# Designing a minibinder for an archaeal Mrr domain

The target is a type IV restriction endonuclease Mrr domain-containing protein, possibly a single domain of it, from unclassified Candidatus Bathyarchaeota. The site spans its N-terminal strand, a neighbouring strand and nearby helices.

Target sequence: MVQQIKIVINSTLSRIRGNLVKLKRFKVQRLKTPLIDLAIKYFKRKGYKVERDVVLQGSSGLRYKFDLKLKKDNDERLVLVKDWKRTVGVNVAIKLDVSAADVGIYNPIIVSEKFGEHIISYAKRRGITLITRSEILRKLR

Starting binder, 92 residues: GTTTIVLDFDLQTVTVVDEDTGKRETADLSKDPVVRKYRALKAKGKVSELEVRRAMIVRAVKAAMRMAKRMGIALAITEKELTALFMNALNN

Computed backbone of the complex, before any changes:
């Protein structure tokens, strides 16, 4: 089922045989809603302030990029958004676990379409929250 | 000039972008009373998701025309024409 429709309307004024003529053209595209946009709306509805494309330095001196940083009262969360058709594997959670710990902001979040068994098990054990697109859509409706 | 209109069924938004200036405005269709009515009917099983989306197109186009006017854009398309483009794209 289509998620987004984009219509581009071009209108130019051209002189043809000494007359001013308005030429118009339409382009129609059917597109996927970016998961990042759904995630931002979802977290804002939950009361979070949301920052995009955050770079934070860890205690190691390394710099890490996160898709979102959330703030609500004294609660801060780091988010990765994996807008993939394929299943997200455990290596994504392991990397996030390490980077979030180095930054000192715990219990990070991964948003994606689909998660494998190994990442679900790992995330439960490590306090990583996994959120699916379906979950977001159910709450936004 | 070039104007872009984006209707997103999942976010329930319509955005008008003036590509010549980069100016944009967005309307939240989830607050539209007609869209809310159709969402309630769908929750009761009385209408389909397709029927909700058709209602959303009608309301999105009306909002887009108002936003374009407010932005000073002379759209080279009528309300009926724009609605038809969205409806055709939905059905394909």
């Amino acid at each position: 089922m289509v998620q987004q429709i984009k219509i581009v309307i071009n209108s130019t004024l051209s002189r043809i045989r000494g007359n001013l003529v308005k030429l118009k053209r339409f382009k129609v595209q059917r597109l996927k809603t970016p998961l990042i946009d759904l995630a931002i709306k979802y977290f804002k509805r939950k009361g979070y302030k949301v920052e995009r494309d955050v770079v934070l330095q860890g205690s190691s001196g390394l710099r890490y990029k996160f898709d979102l940083k959330l703030k609500k009262d004294n609660d801060e969360r780091l988010v990765l958004v994996k807008d993939w058709k394929r299943t997200v594997g455990v290596n994504v959670a392991i990397k996030l676990d390490v980077s979030a710990a180095d930054v000192g902001i715990y219990n990070p979040i991964i948003v994606s379409e689909k998660f494998g068994e190994h990442i679900i098990s790992y995330a439960k054990r490590r306090g990583i929250t996994l959120i699916t697109r379906s979950e977001i859509l159910r709450k936004l409706r | 000039g070039t104007t872009t209109i984006v209707l997103d069924f999942d976010l329930q938004t319509v955005t008008v972008v003036d590509e010549d200036t980069g100016k944009r405005e967005t309307a939240d269709l989830s607050k539209d009373p007609v869209v809310r009515k159709y969402r309630a009917l769908k929750a009761k099983g009385k209408v389909s998701e397709l029927e909700v989306r058709r209602a959303m197109i009608v309301r999105a186009v009306k909002a887009a025309m108002r936003m374009a006017k407010r932005m000073g854009i002379a759209l080279a398309i009528t309300e009926k024409e724009l609605t038809a483009l969205f409806m055709n794209a939905l059905n394909n």

The binder's first strand pairs with the target's from Gln3 to Ser11, and the loop after it reaches the target's Thr33, Asp37, Leu38 and Lys41. Every edit is made in the binder, and each mutant is compared with the template, the best design so far. All structures are computed, and each effect comes from comparing modelled interfaces rather than from measurement.

## The binder's tail and helices

Q: What does glutamine in place of Asn92, at the C-terminus, do?

A: Predicted binding is unchanged. The backbone hydrogen bond to the target's Arg30 persists, and the longer side chain now rests against that arginine to no evident benefit. The template stays.

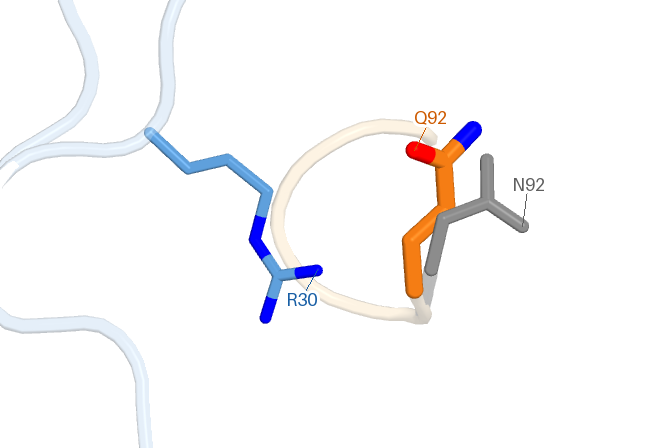
Glutamine in place of Asn92 near the target's Arg30, with the old side chain gray, the new one orange and target residues blue. The close-ups each come from a single predicted structure, whose polar contacts are dashed; the text follows the consensus of the predictions, so the two can differ.

Q: How does arginine in place of Ala68, in the second helix, fare?

A: The predicted effect is neutral, so alanine remains. Neither side chain steadily touches the target, although the binder's Leu75 and Ala76 gain contacts with the target's Ile9 and Lys24, respectively.

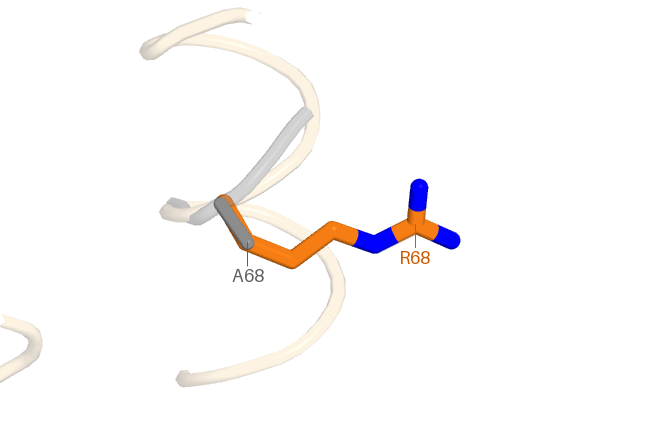
Arginine in place of Ala68, with no target residue near enough to draw.

Q: And threonine in place of Leu90, in the third helix?

A: It is predicted to be tolerated, without displacing the template. Both residues only graze the target's Val2 and Ile5, so a smaller, more polar side chain probably has little to lose.

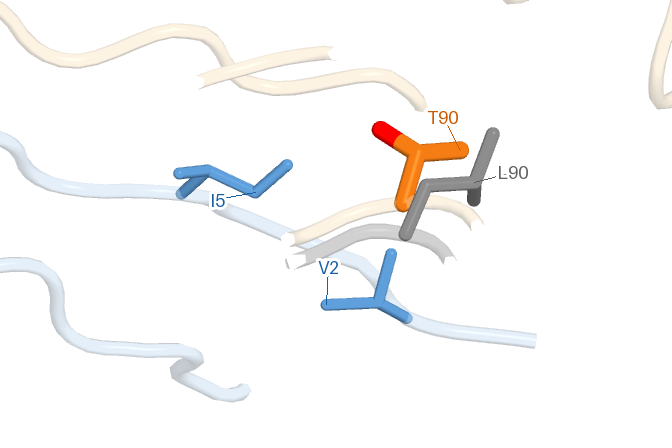
Threonine in place of Leu90, beside the target's Val2 and Ile5.

## The paired strand and the loops

Q: What follows from isoleucine in place of each of Val6 and Leu7, in the first strand, and Ala76, in a loop?

A: Predicted binding is about the same, and the template stands. The strand positions keep their contacts, as suits such conservative exchanges. Ile76 adds packing on the target's Ser11 and a backbone hydrogen bond to its Lys24, but the binder's Ile77 loses the target's Ile9.

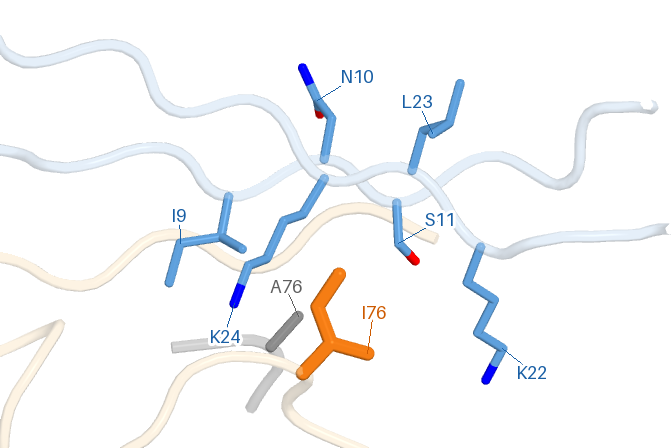
Isoleucine in place of Ala76, near the target's Ser11, Lys22 and Lys24.

Q: What about glycine in place of Leu11, in the loop after the first strand?

A: Predicted binding is far weaker, and the edit is dropped. Leucine nestles among the target's Thr33, Asp37, Leu38 and Lys41, whereas glycine holds none of them. The binder's Asp8 also stops packing on the target's Thr33, suggesting that leucine anchors its neighbours too.

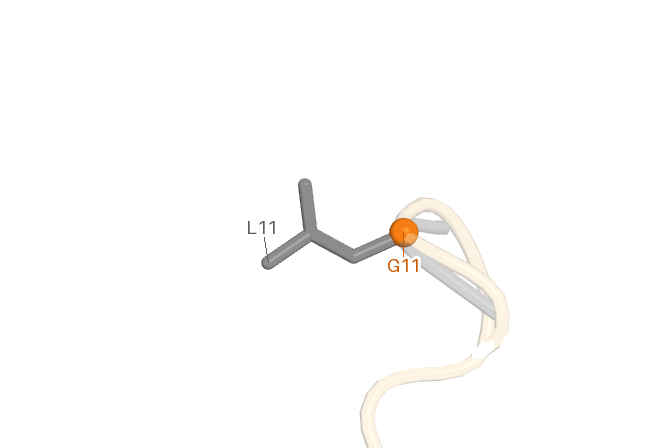
Glycine in place of Leu11, with the old binder overlaid on the new pose and no target residue close enough to show.

Q: Suppose the mutant has lysine in place of Arg53 in the second helix, glutamate in place of Ala76, and leucine in place of Phe86 in the third helix?

A: The predicted effect is negligible, and none is kept. Glu76 forms a salt bridge with the target's Lys22, while the binder's Glu81 loses its bridge to the target's Lys24, perhaps an even trade. Lys53 still hydrogen-bonds to the target's Val2 backbone, and Leu86 covers the target's Ile5 and Ile7 as phenylalanine does.

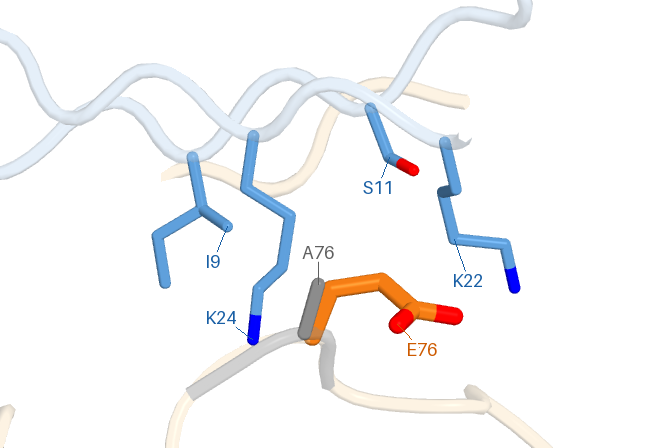
Glutamate in place of Ala76, near the target's Ser11, Lys22 and Lys24.

Q: Does isoleucine in place of Thr3, in the first strand, change anything?

A: The mutant is predicted to bind about as well, leaving the template in place. This position pairs with the target's Ile9 through its backbone, which either beta-branched residue can do.

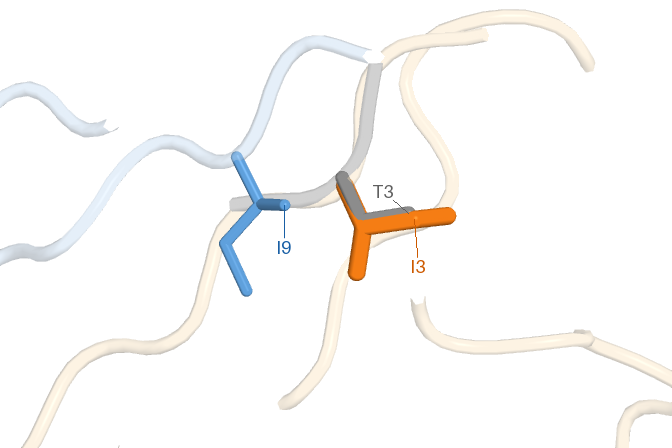
Isoleucine in place of Thr3, opposite the target's Ile9.

Q: What comes of tyrosine in place of Lys37 in the first helix, valine in place of Ala76, and glutamine in place of Asn92?

A: The set is predicted to be tolerated but no better, and is left behind. Position 37 stays clear of the target. Val76 spreads onto the target's Ser11 and Lys22, and Gln92 again leans on its Arg30. Extra contacts need not improve a design.

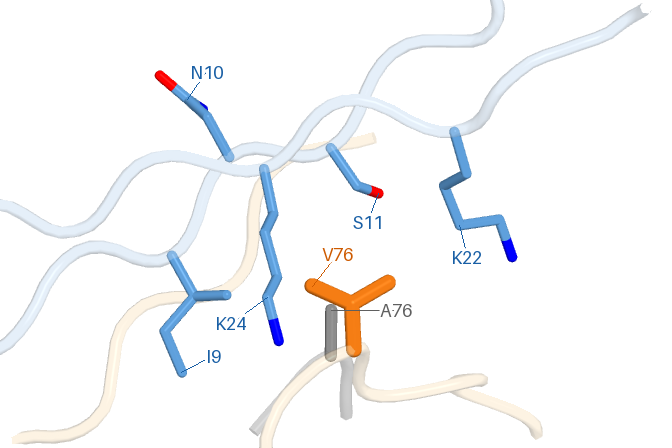
Valine in place of Ala76, beside the target's Ser11, Lys22 and Lys24.

## The helices, loops and first strand

Q: How about asparagine in place of Arg39 in the first helix, lysine in place of Val58 in the second, and aspartate in place of Leu75 in a loop?

A: Predicted binding is stronger, and this mutant becomes the template. Asn39 removes a positive charge from beside the target's Arg141. Asp75 trades a glancing touch on the target's Ile9 for a salt bridge with its Lys22, while position 58 has no steady contact either way. Better charge matching is plausible, though no single edit can take the credit.

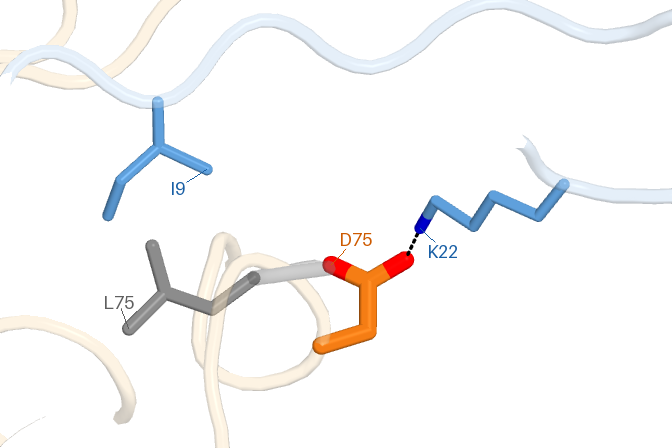
Aspartate in place of Leu75, near the target's Ile9 and Lys22.

Q: What happens with lysine in place of Ile5 and arginine in place of Asp8, both in the first strand, plus isoleucine in place of Asn92?

A: The predicted effect is strongly negative, so the template holds. The mutant cannot be placed reliably on the target, leaving its contacts unknown. In the template, Ile5 packs against the target's Ile9, and Asp8 hydrogen-bonds to its Gln4 and Thr33. Long, positive side chains may suit neither spot.

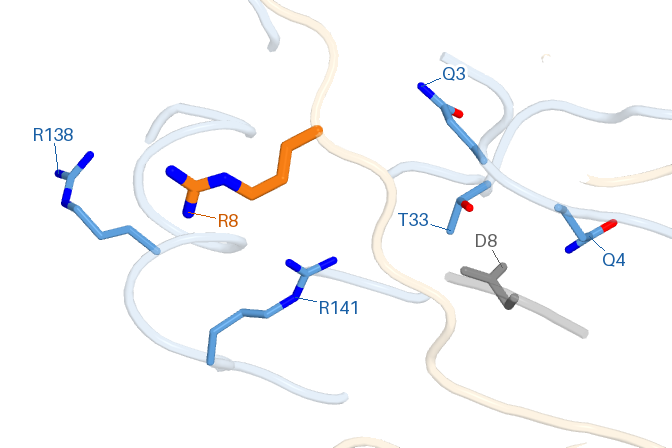
Arginine in place of Asp8, with the mutant overlaid on the earlier pose near the target's Gln4, Thr33 and Arg141.

Q: And isoleucine in place of Thr3, threonine in place of Val6, and asparagine in place of Leu11?

A: Together they are predicted to diminish binding greatly, and are discarded. Ile3 keeps its contacts, Thr6 loses the target's Lys6, and Asn11 merely brushes the target's Thr33 and Lys41. Given the glycine result, losing leucine is the leading suspect.

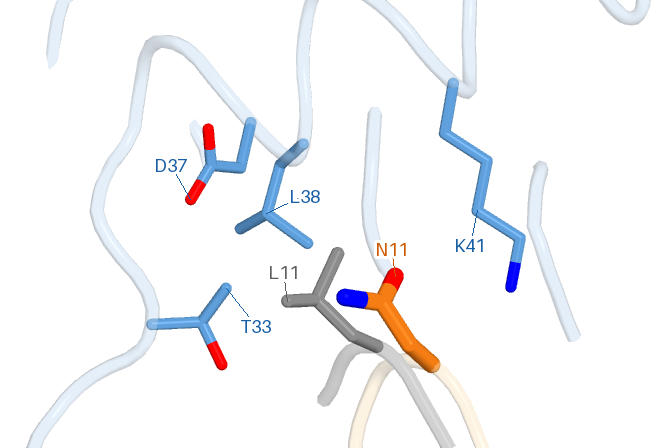
Asparagine in place of Leu11, near the target's Thr33, Asp37, Leu38 and Lys41.

Q: What does arginine in place of Ala68 do on the present template?

A: Here it is predicted to be advantageous, and it joins the template. The arginine only skims the target's Ile9, but the binder's Asp10 gains a salt bridge with the target's Arg141 and a backbone hydrogen bond to its Lys41, while other contacts fade. The effect may be indirect; its neutrality earlier suggests that background matters.

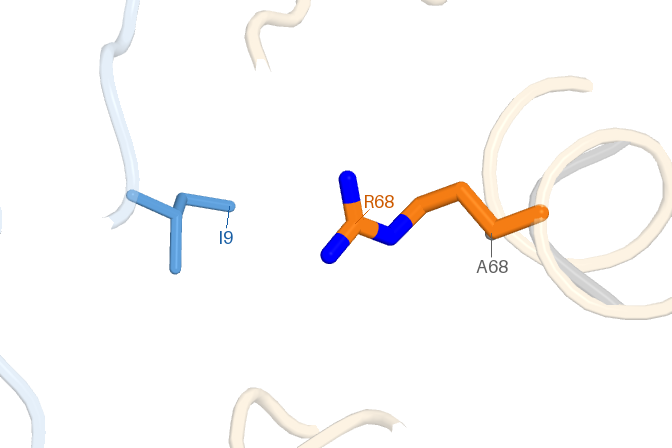
Arginine in place of Ala68 near the target's Ile9, with the old binder overlaid on the new pose.

## The ends of the paired strand

Q: How does a mutant fare with glutamine in place of Thr2, serine in place of Asp10, and isoleucine in place of Ala76?

A: Predicted binding hardly moves, and the template is retained. Gln2 exchanges a hydrogen bond to the target's Asn10 for packing on its Val8 and Asn10. Ser10 gives up the target's Leu137 and the bridge to its Arg141, while Ile76 reaches the target's Ile9 and Ser11. Either the changes offset one another or that bridge matters little.

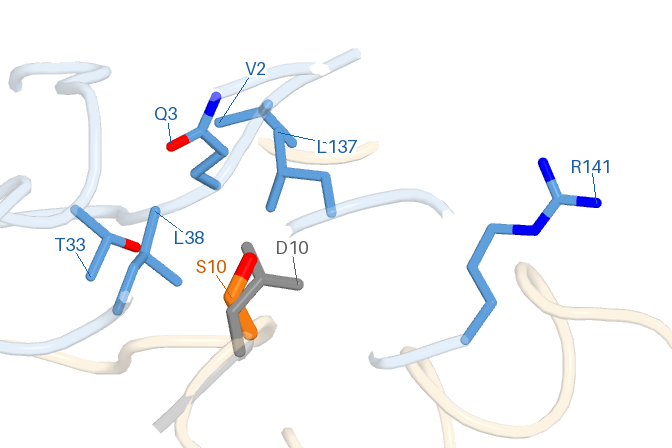
Serine in place of Asp10, near the target's Thr33, Leu137 and Arg141.

Q: What of arginine in place of Gly1, valine in place of Leu11, and proline in place of the loop residue Ile77?

A: This mutant is predicted to bind worse and is not adopted. Arg1 keeps the backbone pairing with the target's Ser11, and Pro77 still lies on its Ile9 and Phe26. Val11 retains the target's Asp37, Leu38 and Lys41 but misses Thr33. Valine may be too short, though the other edits could contribute.

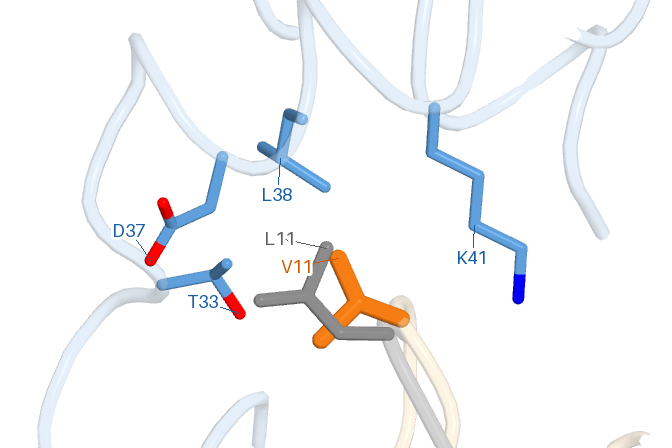
Valine in place of Leu11, among the target's Thr33, Asp37, Leu38 and Lys41.

Q: What does asparagine in place of Leu11 do alone?

A: It is predicted to be very damaging, so leucine stays. Asparagine keeps just a faint touch on the target's Lys41, and the binder's Asp8 lets go of the target's Thr33. A polar amide apparently cannot replace leucine's hydrocarbon, despite its similar shape.

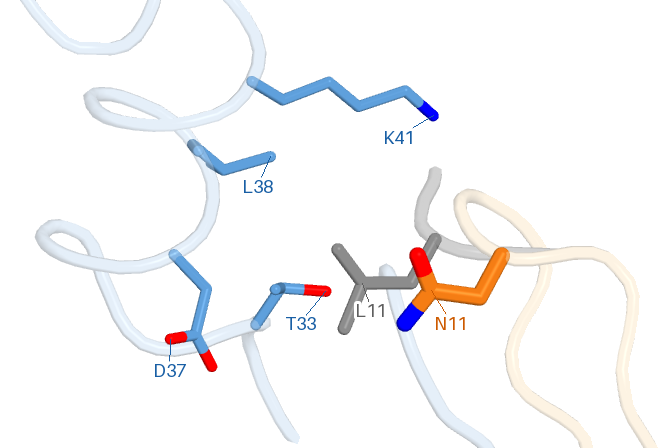
Asparagine in place of Leu11, beside the target's Thr33, Asp37, Leu38 and Lys41.

Q: Where do isoleucine in place of Thr2, methionine in place of Thr3, and arginine in place of Phe86 lead?

A: Predicted binding is much weaker, and the template is unchanged. Ile2 touches the target's Asn10 without a hydrogen bond, and Met3 preserves the strand pairing. Arg86 still meets the target's Ile5 and Ile7, but brings a charge onto that hydrophobic surface. That is a plausible cause, although it is not isolated.

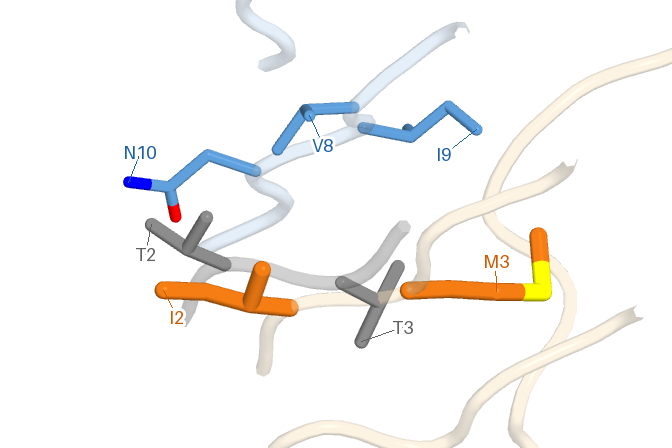
Isoleucine in place of Thr2 and methionine in place of Thr3, along the target's Val8, Ile9 and Asn10.

## The first helix and the loop after the paired strand

Q: What is the effect of glycine in place of Lys42, in the first helix?

A: It is predicted to boost binding, giving a new template. Lysine hydrogen-bonds to the backbone of the target's Arg141, while glycine makes no steady contact. The binder's Phe9 now bonds to that arginine through its backbone, and its Asp10 shifts toward the target's Gln3 and Thr33. Removing bulk and positive charge may let this loop settle better.

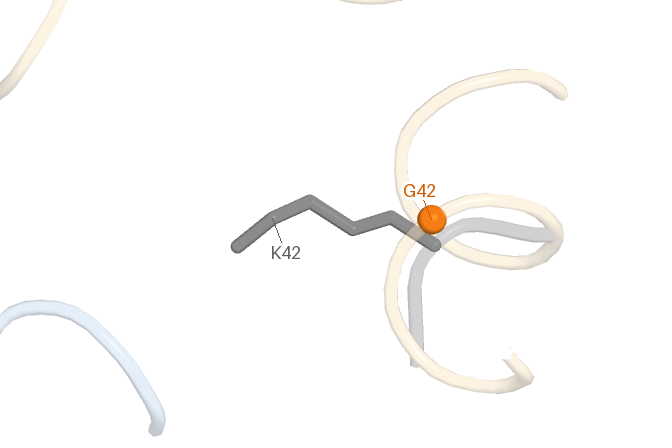
Glycine in place of Lys42, with the old binder overlaid on the new pose and no target residue within drawing range.

Q: And arginine in place of Thr3, phenylalanine in place of Leu11, and glutamate in place of Val52 in the second helix?

A: The mutant is predicted to bind far worse and is set aside. Arg3 keeps the strand pairing, and Glu52 loses a slight touch on the target's Arg141. Phe11 retains the target's Thr33, Leu38 and Lys41 but loses Asp37. The ring may fit poorly, though the companion edits prevent a firm verdict.

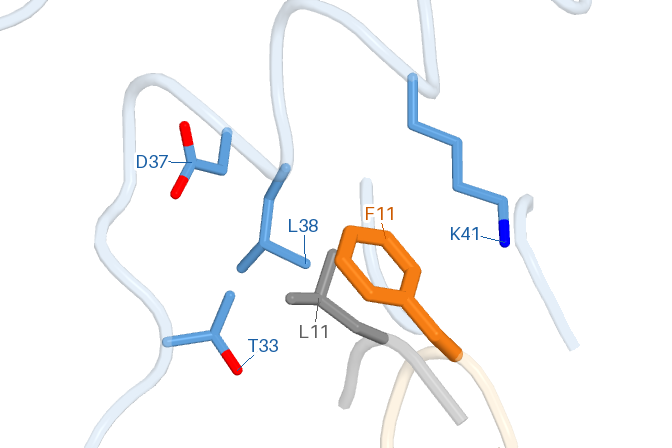
Phenylalanine in place of Leu11, among the target's Thr33, Asp37, Leu38 and Lys41.

Q: What about lysine in place of Leu11?

A: The predicted effect is sharply negative, and leucine is kept. Lysine finds no lasting contact, even with the target's Asp37, and the binder's Asp8 again loses the target's Thr33. This spot seems to call for nonpolar packing rather than charge.

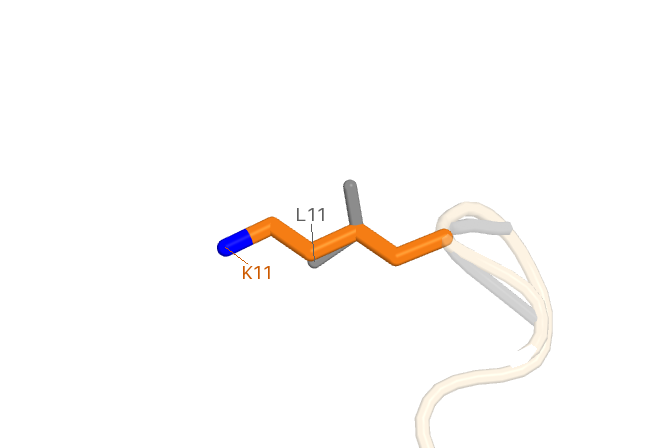
Lysine in place of Leu11, with the old binder overlaid on the new pose and no target residue near enough to appear.

## The whole interface

The best design carries Asn39, Gly42, Lys58, Arg68 and Asp75. It is predicted to bind far better than the starting binder, with a confidently modelled interface.

Final sequence: GTTTIVLDFDLQTVTVVDEDTGKRETADLSKDPVVRKYNALGAKGKVSELEVRRAMIKRAVKAAMRMRKRMGIADAITEKELTALFMNALNN

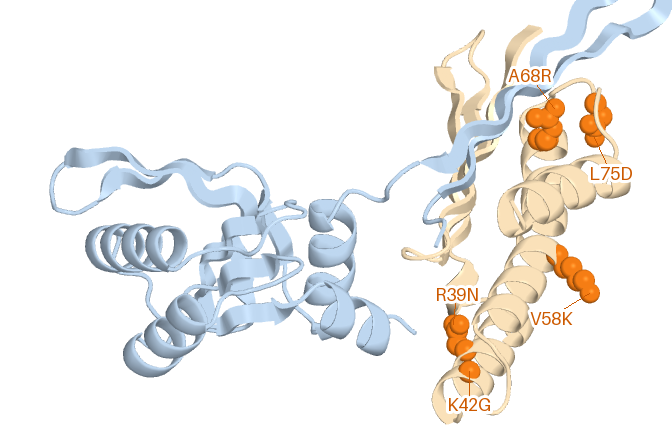
The whole final complex, with the target pale blue, the binder pale orange and side chains that differ from the start as orange spheres.

The predictions favor a binder strand paired along the target's N-terminal strand and followed by Leu11, which packs among the target's Thr33, Asp37, Leu38 and Lys41. Avoid glycine, asparagine and lysine there; valine and phenylalanine also fare worse, though only alongside other edits.

Less certainly, they favor a hydrophobic residue at binder position 5, aspartate at 8, and phenylalanine or leucine at 86, over the target's Ile5 and Ile7. Mutants with positive charges at these positions fare badly. The binder's Ile77 and Leu85 extend the nonpolar cover to the target's Phe26.

Near the target's Arg141, the predictions favor smaller, uncharged residues at binder positions 39 and 42, although only the edit at 42 is tested alone. Arg68 helps in one background, for unclear reasons. Binder positions 76, 90 and 92 accept changes, but added packing at 76 or 92 brings no predicted gain.